# Substitutions in a minibinder for a Pseudoalteromonadaceae orphan protein

The target is an orphan protein from Pseudoalteromonadaceae.

Target sequence: MSDIQFLNVDLEIESKQDIAQLVSDLGKSAMVLHYDKDETRQLARIEANIDVTSPDSAINHLCELIESCSRNALKQWLTCTKRTFDIGFQSGRNPKCFNQALHADTLLRISAIGAGIEITLYPVE

Starting binder sequence: MSRFEEIYHVMRRLRKKLLDYMNEVAREMGLEELTDEEYELLRRAVYPEAKERFMKKLGVEELSEEDEEIFEHYLDYFIQMLRSIYEQRRRARQ

Predicted complex (target, then binder):
């Protein structure tokens, strides 16, 4: 029987204003999975470029990158209408309990940068 | 849901299995650092199987040019992730 599995965390950001500097700064030390822009909005999806094994470690890594951005990039971060850590899980058929925890300091860190959490759970195949 | 979003979700679900597969191929080929040359050797070697798994999961028998470009973007991302993992392992041994 397959077990439930943590996949990764992707940072999802969206703004009605330009975020090119923010994406550029994050792209120095993370993977920009896509960056799309038009007249009304810009959006990007970003993932850590290191092997992470838990939501807590992934989010702490991404927070470090965001906190270390240039002043102009941080101004762009503040304009975002979406700032979300999407935690991905793949469902399994094994009936065992599965849990993943975020440390209290991690939750404080997320709140301090004005980000939220999303959970994406993929169905069993 | 946009086509890009569908492909993103498919590749996200394949991520671990493809990383494991690519790591095994790299090990069999003796590619220890994934230099630019080794990267290209690995990419060429894994491409047919990775594309087949992607098409099966997406539920198609052919990829449009646009869909294949998106697939290639994620394939390159996964190989770059493997390179980062190898770099981490080398640092841990010091």
């Amino acid at each position: 029987m397959s077990d439930i599995q943590f996949l990764n965390v992707d940072l999802e950001i969206e703004s009605k204003q330009d975020i090119a500097q923010l994406v550029s700064d994050l792209g120095k030390s993370a993977m920009v999975l896509h960056y799309d822009k038009d007249e009304t909005r810009q959006l990007a999806r970003i993932e850590a470029n290191i092997d992470v094994t838990s939501p807590d470690s992934a989010i702490n890594h991404l927070c470090e990158l965001i906190e270390s951005c240039s002043r102009n990039a941080l101004k762009q971060w503040l304009t975002c209408t979406k700032r979300t850590f999407d935690i991905g899980f793949q469902s399994g058929r094994n009936p065992k309990c599965f849990n993943q925890a975020l440390h209290a300091d991690t939750l404080l860190r997320i709140s301090a940068i004005g980000a939220g959490i999303e959970i994406t759970l993929y169905p069993v195949e | 849901m946009s086509r890009f979003e569908e492909i993103y979700h498919v590749m996200r679900r394949l991520r671990k299995k493809l990383l494991d597969y690519m790591n095994e191929v790299a090990r069999e080929m003796g590619l220890e650092e994934l230099t630019d040359e080794e990267y290209e050797l690995l990419r060429r070697a894994v491409y047919p199987e990775a594309k087949e798994r992607f098409m099966k999961k997406l539920g198609v028998e052919e990829l449009s040019e646009e869909d294949e470009e998106i697939f290639e973007h994620y394939l390159d991302y996964f190989i770059q992730m493997l390179r980062s993992i190898y770099e981490q392992r080398r640092r841990a041994r010091q």

All structures and binding effects here come from computation, not measurement.

## Histidine 73 to tyrosine, tyrosine 77 to asparagine

How does this variant compare with the starting binder, the first baseline?

Prediction: They are about level by the score, so the baseline stays. In binder helix 3, Tyr73 shifts a backbone hydrogen bond from target Leu33 to Val32. The shorter Asn77 still touches target Met31 but loses Leu33 and Glu47.

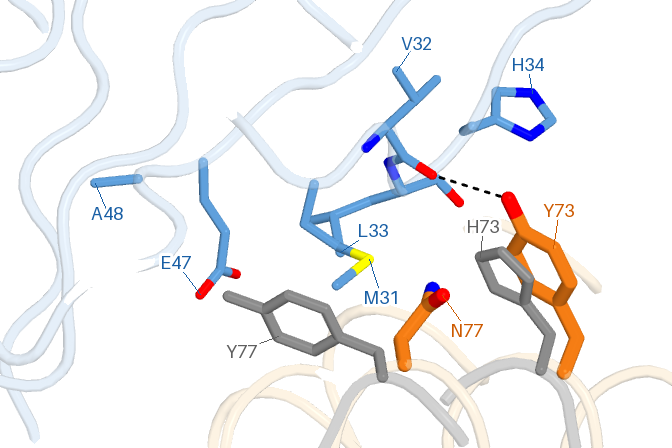
Histidine 73 to tyrosine and tyrosine 77 to asparagine (old side chains gray, new orange), with target Met31, Leu33 and Glu47 in blue. These views use one predicted model apiece and draw its polar contacts as dashes; the text follows the consensus of the predictions, so the two can differ.

## Tyrosine 77 to leucine, phenylalanine 78 to arginine

What do these neighboring substitutions do?

Prediction: They are expected to enhance affinity, and both enter the baseline. Binder Leu77 keeps hydrophobic contact with target Met31 and Leu33 but gives up the hydrogen bond to Glu47. Arg78 forms a salt bridge with that glutamate, whereas phenylalanine had no stable contact. The pair plausibly divides tyrosine's nonpolar and polar jobs between better-suited side chains.

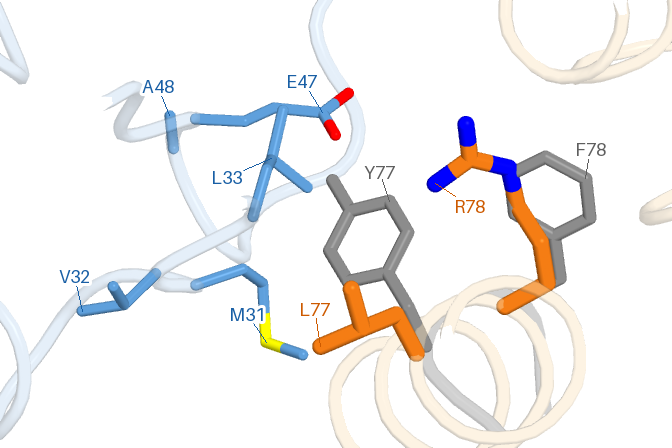
Tyrosine 77 to leucine and phenylalanine 78 to arginine, with target Met31, Leu33 and Glu47.

## Arginine 13 to valine, tyrosine 74 to glutamate

How does this more negatively charged binder fare?

Prediction: It is inferior by the score. Binder Val13 still rests against target Tyr122 but loses arginine's hydrogen bonds to Gln90 and the Pro123 backbone. Binder Glu74 gives up tyrosine's faint contact with target Leu33 and His34. Either substitution could be responsible.

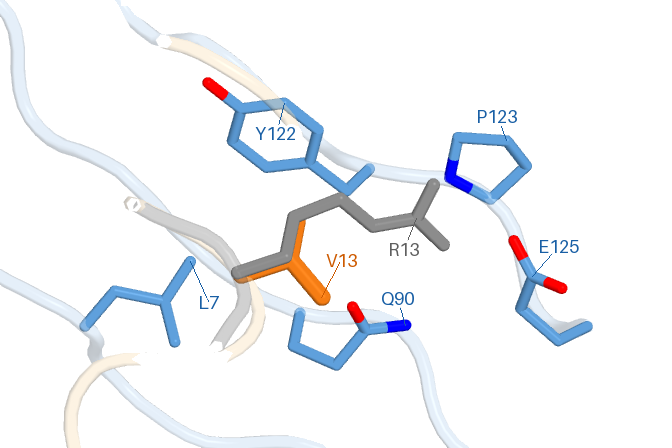
Arginine 13 to valine, with target Gln90, Tyr122 and Pro123.

## Arginine 15 to lysine, lysine 57 to serine

What follows when two basic residues change?

Prediction: Expected affinity is about the same, and neither is kept. Binder Lys15 preserves the salt bridge to target Glu47, though not the contacts with Leu7 and Asn8. In binder helix 2, Ser57 loses the bridge to target Glu125, which appears dispensable.

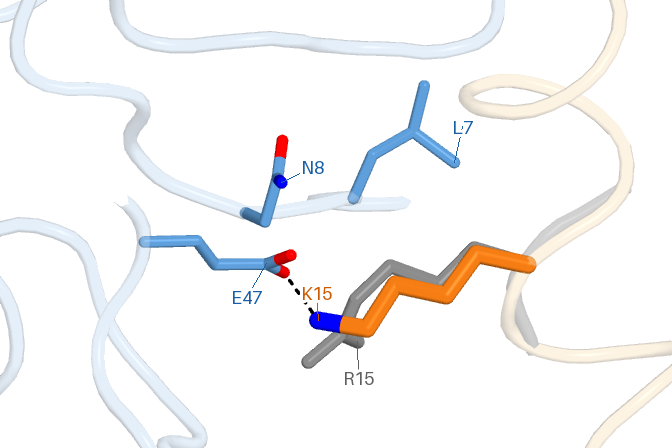
Arginine 15 to lysine, with target Leu7, Asn8 and Glu47.

## Phenylalanine 4 to arginine, methionine 81 to lysine

What if two hydrophobic residues become positive?

Prediction: The variant roughly ties by the score, and the baseline stands. Binder Arg4 loses the packing against target His34. Binder Lys81 gains a salt bridge to target Glu47 and hydrogen bonds to the Ala48 and Ile50 backbone, while binder Arg78 loses its own bridge. Gains and losses may cancel.

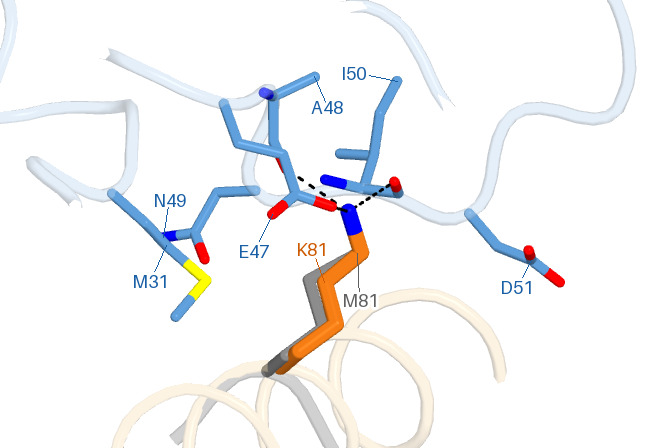
Methionine 81 to lysine, with target Glu47, Ala48 and Ile50.

## Glutamate 5 to aspartate, lysine 16 to leucine

Do a shorter acid and a nonpolar side chain matter?

Prediction: Little change in affinity is expected, and neither is adopted. Binder Asp5 maintains the salt bridge to target Arg45. Binder Leu16 lies against target Gln5 and Leu7, where lysine only grazed Gln5, but the added contact brings the pair no evident advantage.

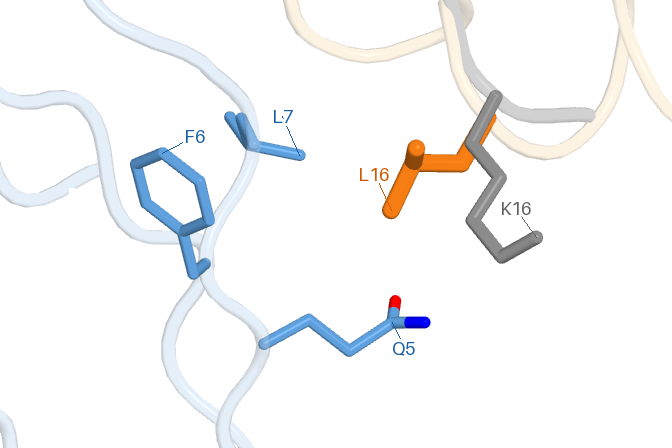
Lysine 16 to leucine, with target Gln5 and Leu7.

## Lysine 16 to valine, lysine 57 to histidine, methionine 81 to lysine

What comes of changing three helices at once?

Prediction: The variant is superior by the score and becomes the baseline. Binder Val16 packs against target Gln5 and Leu7, while binder His57 loses the salt bridge to target Glu125. Binder Lys81 again engages target Met31, Glu47 and the Ala48 and Ile50 backbone, and this time binder Arg78 keeps its bridge. Having both charges at target Glu47 may help, but no substitution is isolated.

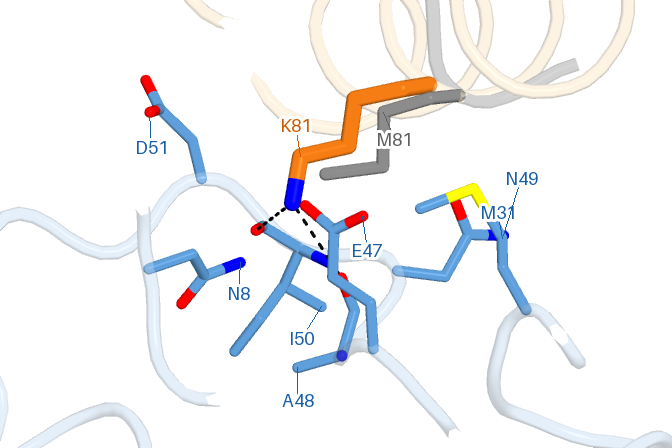
Methionine 81 to lysine, with target Met31, Glu47, Ala48 and Ile50.

## Arginine 12 to phenylalanine, serine 84 to threonine

How do an aromatic ring and an extra methyl group perform?

Prediction: The pair is expected to reduce affinity. Binder Phe12 packs against target Leu7, Asn8, Gly88 and Tyr122, but lacks arginine's backbone hydrogen bonds and salt bridges to Asp10 and Asp86. Binder Thr84 still engages target Asn49, making the lost polar network the likelier cause.

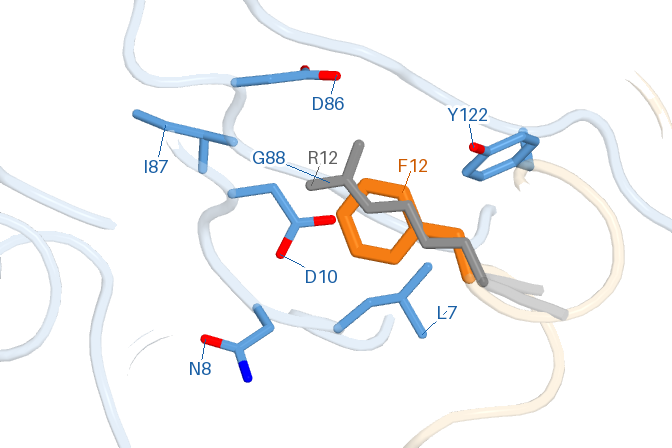
Arginine 12 to phenylalanine, with target Asp10, Asp86 and Tyr122.

## Phenylalanine 4 to histidine, arginine 15 to lysine

What do these helix 1 substitutions change?

Prediction: By the score, very little, so the baseline holds. Binder His4 keeps a ring against target His34 and adds a hydrogen bond. Binder Lys15 loses the bridge to target Asp10 but retains the one to Glu47, which may suffice.

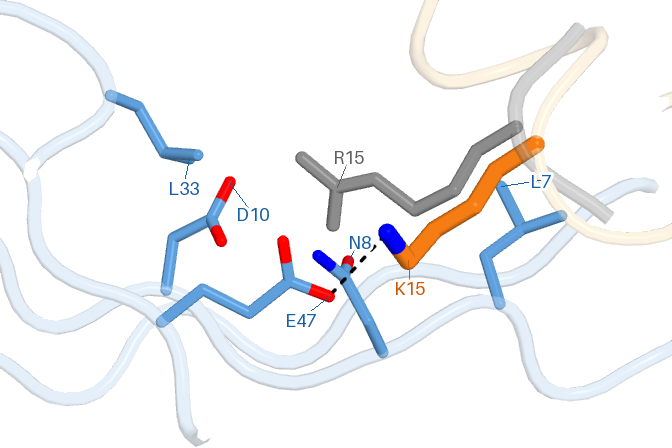
Arginine 15 to lysine, with target Asn8, Asp10 and Glu47.

## Arginine 15 to asparagine, isoleucine 85 to serine

What is the effect of two smaller, neutral side chains?

Prediction: Reduced affinity is expected. Binder Asn15 keeps the hydrogen bond to the target's Leu7 backbone but cannot form salt bridges with Asp10 and Glu47. Binder Ser85 scarcely reaches target Asp51, where isoleucine packed. Both losses may contribute.

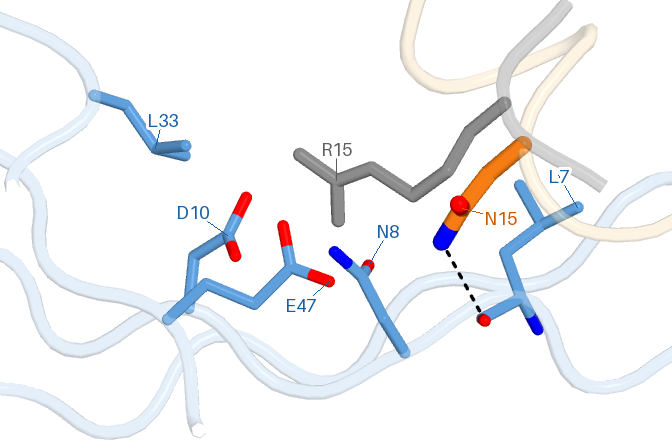
Arginine 15 to asparagine, with target Leu7, Asp10 and Glu47.

## Tyrosine 8 to glutamine, arginine 15 to lysine, valine 16 to leucine

Where does this helix 1 variant rank?

Prediction: It is far inferior by the score. Binder Tyr8 hydrogen-bonds to target Asp10 and packs against Asp10, Leu33, His34 and Arg45, whereas glutamine touches only Arg45. Binder Lys15 still pairs with target Glu47, and binder Leu16 preserves valine's contacts. Since lysine 15 is tolerated elsewhere, losing tyrosine is the leading suspect.

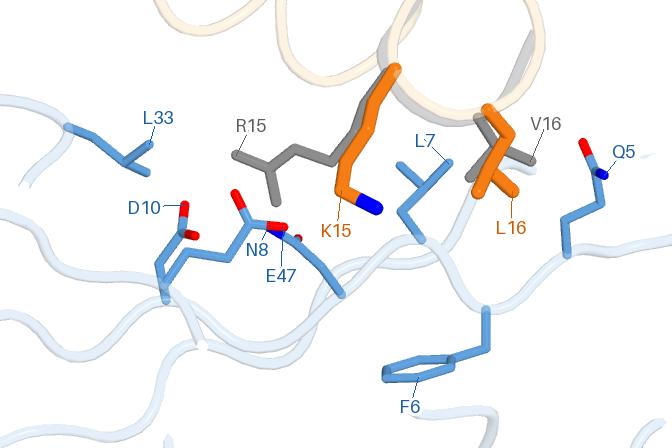
Arginine 15 to lysine and valine 16 to leucine, with target Gln5, Leu7 and Glu47.

## Arginine 13 to glycine, arginine 15 to aspartate

What happens when these two arginines are replaced?

Prediction: The change is expected to reduce affinity sharply. Binder Asp15 hydrogen-bonds to target Asn8 but puts negative charge beside Glu47, probably turning attraction into repulsion. Binder Gly13 hardly contacts target Gln90 and Tyr122, and glycine may also destabilize the helix.

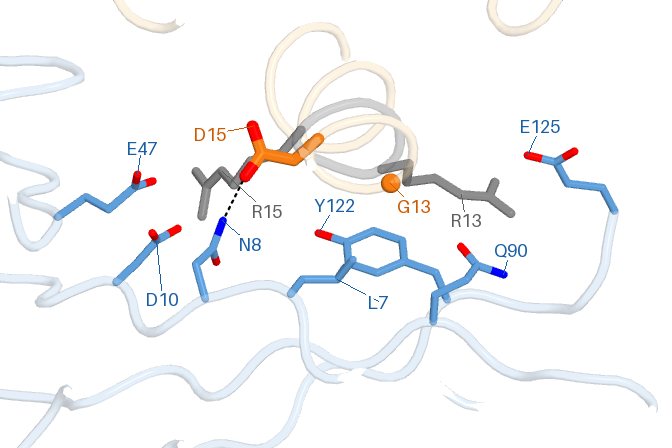
Arginine 13 to glycine and arginine 15 to aspartate, with target Glu47, Gln90 and Tyr122.

## Tyrosine 8 to tryptophan, arginine 12 to valine

How does a more hydrophobic helix face compare?

Prediction: By the score, it is inferior. Binder Trp8 touches target Leu33 and Arg45 but loses the hydrogen bond to Asp10. Binder Val12 touches target Leu7 and Tyr122 but bridges neither Asp10 nor Asp86. Packing alone seems a poor match for these acids.

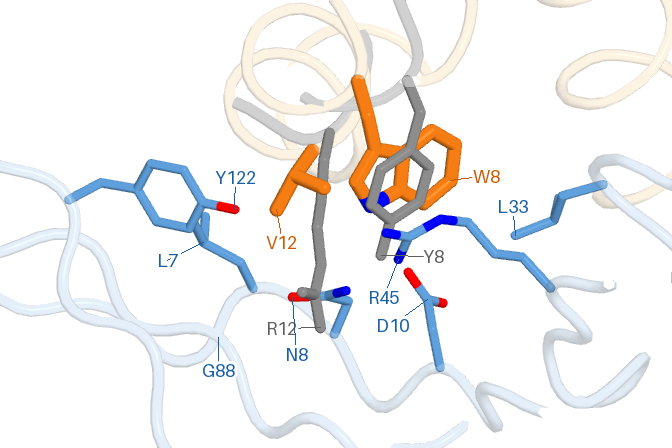
Tyrosine 8 to tryptophan and arginine 12 to valine, with target Asp10, Arg45 and Tyr122.

## Phenylalanine 4 to asparagine, arginine 13 to methionine, arginine 89 to histidine

Do these scattered substitutions shift the outcome?

Prediction: Expected affinity is essentially unchanged, and the baseline remains. Binder Asn4 leaves target His34, while binder His89, like arginine, only brushes target Asp51. Binder Met13 stays against target Tyr122 without hydrogen-bonding to Gln90 or Pro123, suggesting that those bonds are not essential.

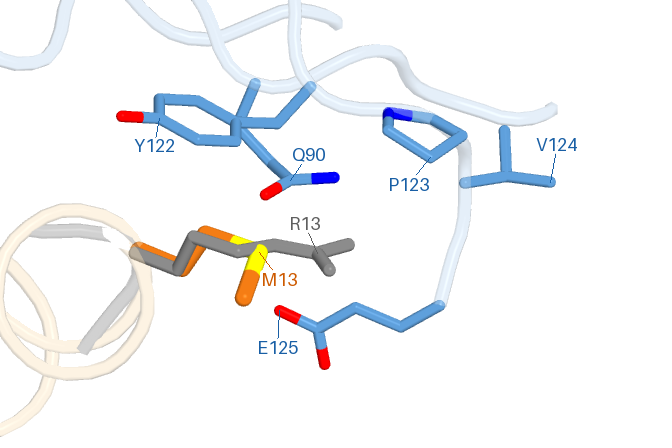
Arginine 13 to methionine, with target Gln90, Tyr122 and Pro123.

## Valine 16 to leucine, glutamine 88 to leucine, arginine 89 to tyrosine

What does added nonpolar surface do here?

Prediction: This variant is expected to reduce affinity. Binder Leu88 trades a hydrogen bond to the target's Asp51 backbone for packing against Ile50. Binder Leu16 and Tyr89 keep their predecessors' contacts. The trade may be unfavorable, but the contacts do not settle the cause.

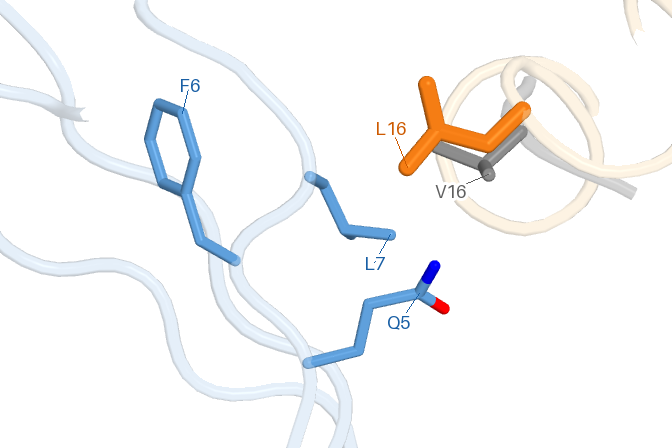
Valine 16 to leucine, with target Gln5 and Leu7.

## Glutamate 5 to tryptophan, arginine 13 to methionine, glutamine 88 to phenylalanine

What if three polar residues become hydrophobic?

Prediction: The result is markedly inferior by the score. Binder Trp5 still touches target His34 and Arg45 but forfeits the salt bridge, and binder Tyr8 loses packing against target Asp10 and Leu33. Binder Met13 and Phe88 contact target Tyr122 and Ile50, respectively, without the former hydrogen bonds. Methionine 13 is tolerated elsewhere, which points toward positions 5 and 88.

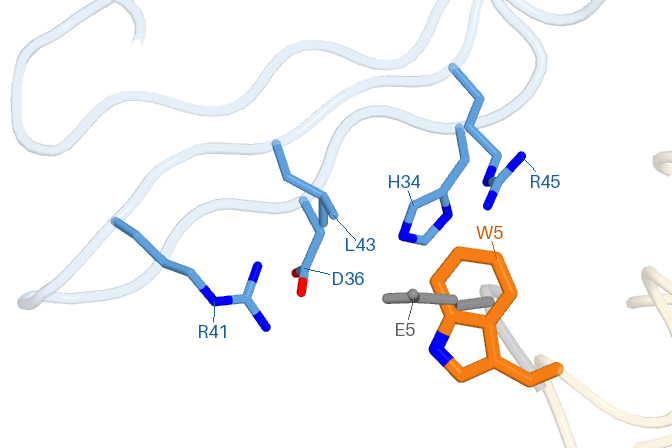
Glutamate 5 to tryptophan, with target His34, Asp36 and Arg45.

## Arginine 15 to lysine, histidine 73 to glutamate

How does lysine 15 fare alongside a new acid?

Prediction: The variant is comparable by the score and is not carried forward. Binder Lys15 bridges both target Asp10 and Glu47. Binder Glu73 loses the hydrogen bond to the target's Leu33 backbone, apparently at little cost.

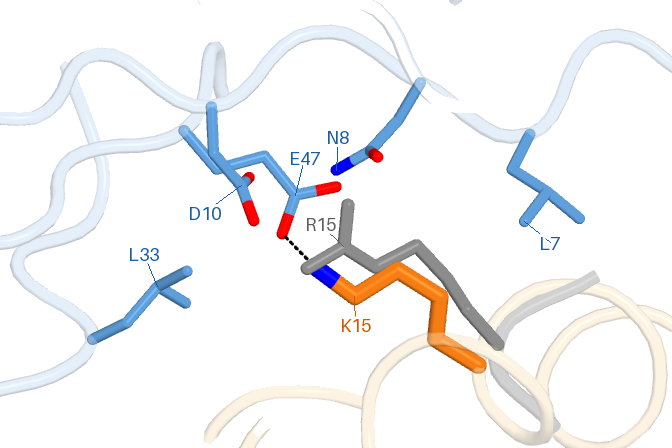
Arginine 15 to lysine, with target Asp10 and Glu47.

## Arginine 15 to glutamate, histidine 73 to isoleucine, glutamine 88 to serine

What does a charge reversal do alongside two helix 3 changes?

Prediction: Together they are expected to reduce affinity greatly. Binder Glu15 hydrogen-bonds to target Asn8 but loses both salt bridges and sits near the like-charged Glu47. Binder Ile73 and Ser88 make no lasting contact. The resemblance to the aspartate 15 variant suggests that repulsion contributes.

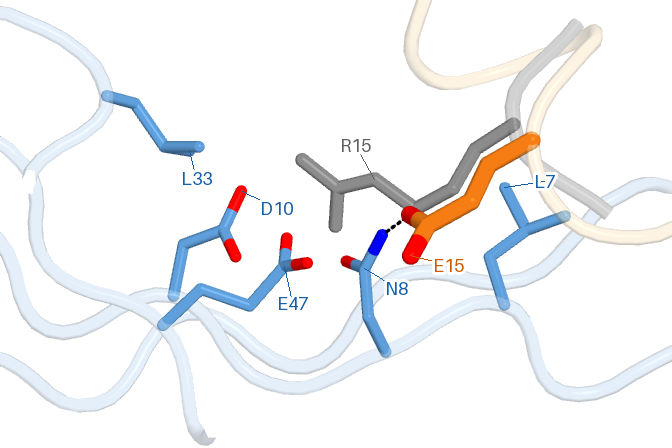
Arginine 15 to glutamate, with target Asn8, Asp10 and Glu47.

## The resulting design

The best design overall combines tyrosine 77 to leucine, phenylalanine 78 to arginine, lysine 16 to valine, lysine 57 to histidine and methionine 81 to lysine. It is far superior to the starting binder by the score, and its interface is predicted with confidence.

Final binder sequence: MSRFEEIYHVMRRLRVKLLDYMNEVAREMGLEELTDEEYELLRRAVYPEAKERFMKHLGVEELSEEDEEIFEHYLDLRIQKLRSIYEQRRRARQ

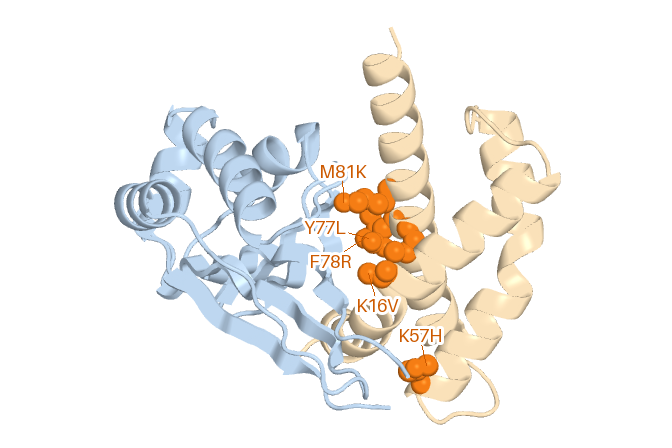
The final complex, with the target pale blue, the binder pale orange and side chains that differ from the start as orange spheres.

## What this target wants from a binder

The predictions favor positive charge facing the target's acidic strand residues, with hydrophobic packing alongside. Because substitutions always come in groups, each position's preference is an inference.

In binder helix 1, they favor Tyr8 for both packing and hydrogen bonding at target Asp10, Arg12 for target Asp10 and Asp86, and arginine or lysine at 15 for target Glu47. An acid at binder position 5 suits target Arg45, a long side chain at 13 suits target Tyr122, and valine at 16 fits against target Leu7.

In helix 3, they favor binder Leu77 against target Met31 and Leu33, binder Arg78 and Lys81 around target Glu47, and binder Gln88 hydrogen-bonding to the target's loop backbone. Binder positions 4, 57 and 73 appear more tolerant.

The predictions argue most strongly against combinations that put an acid at binder position 15, remove the ring at 8, or place bulky aromatics at 5 and 88. They also disfavor giving up the positive charge at 12 or 15.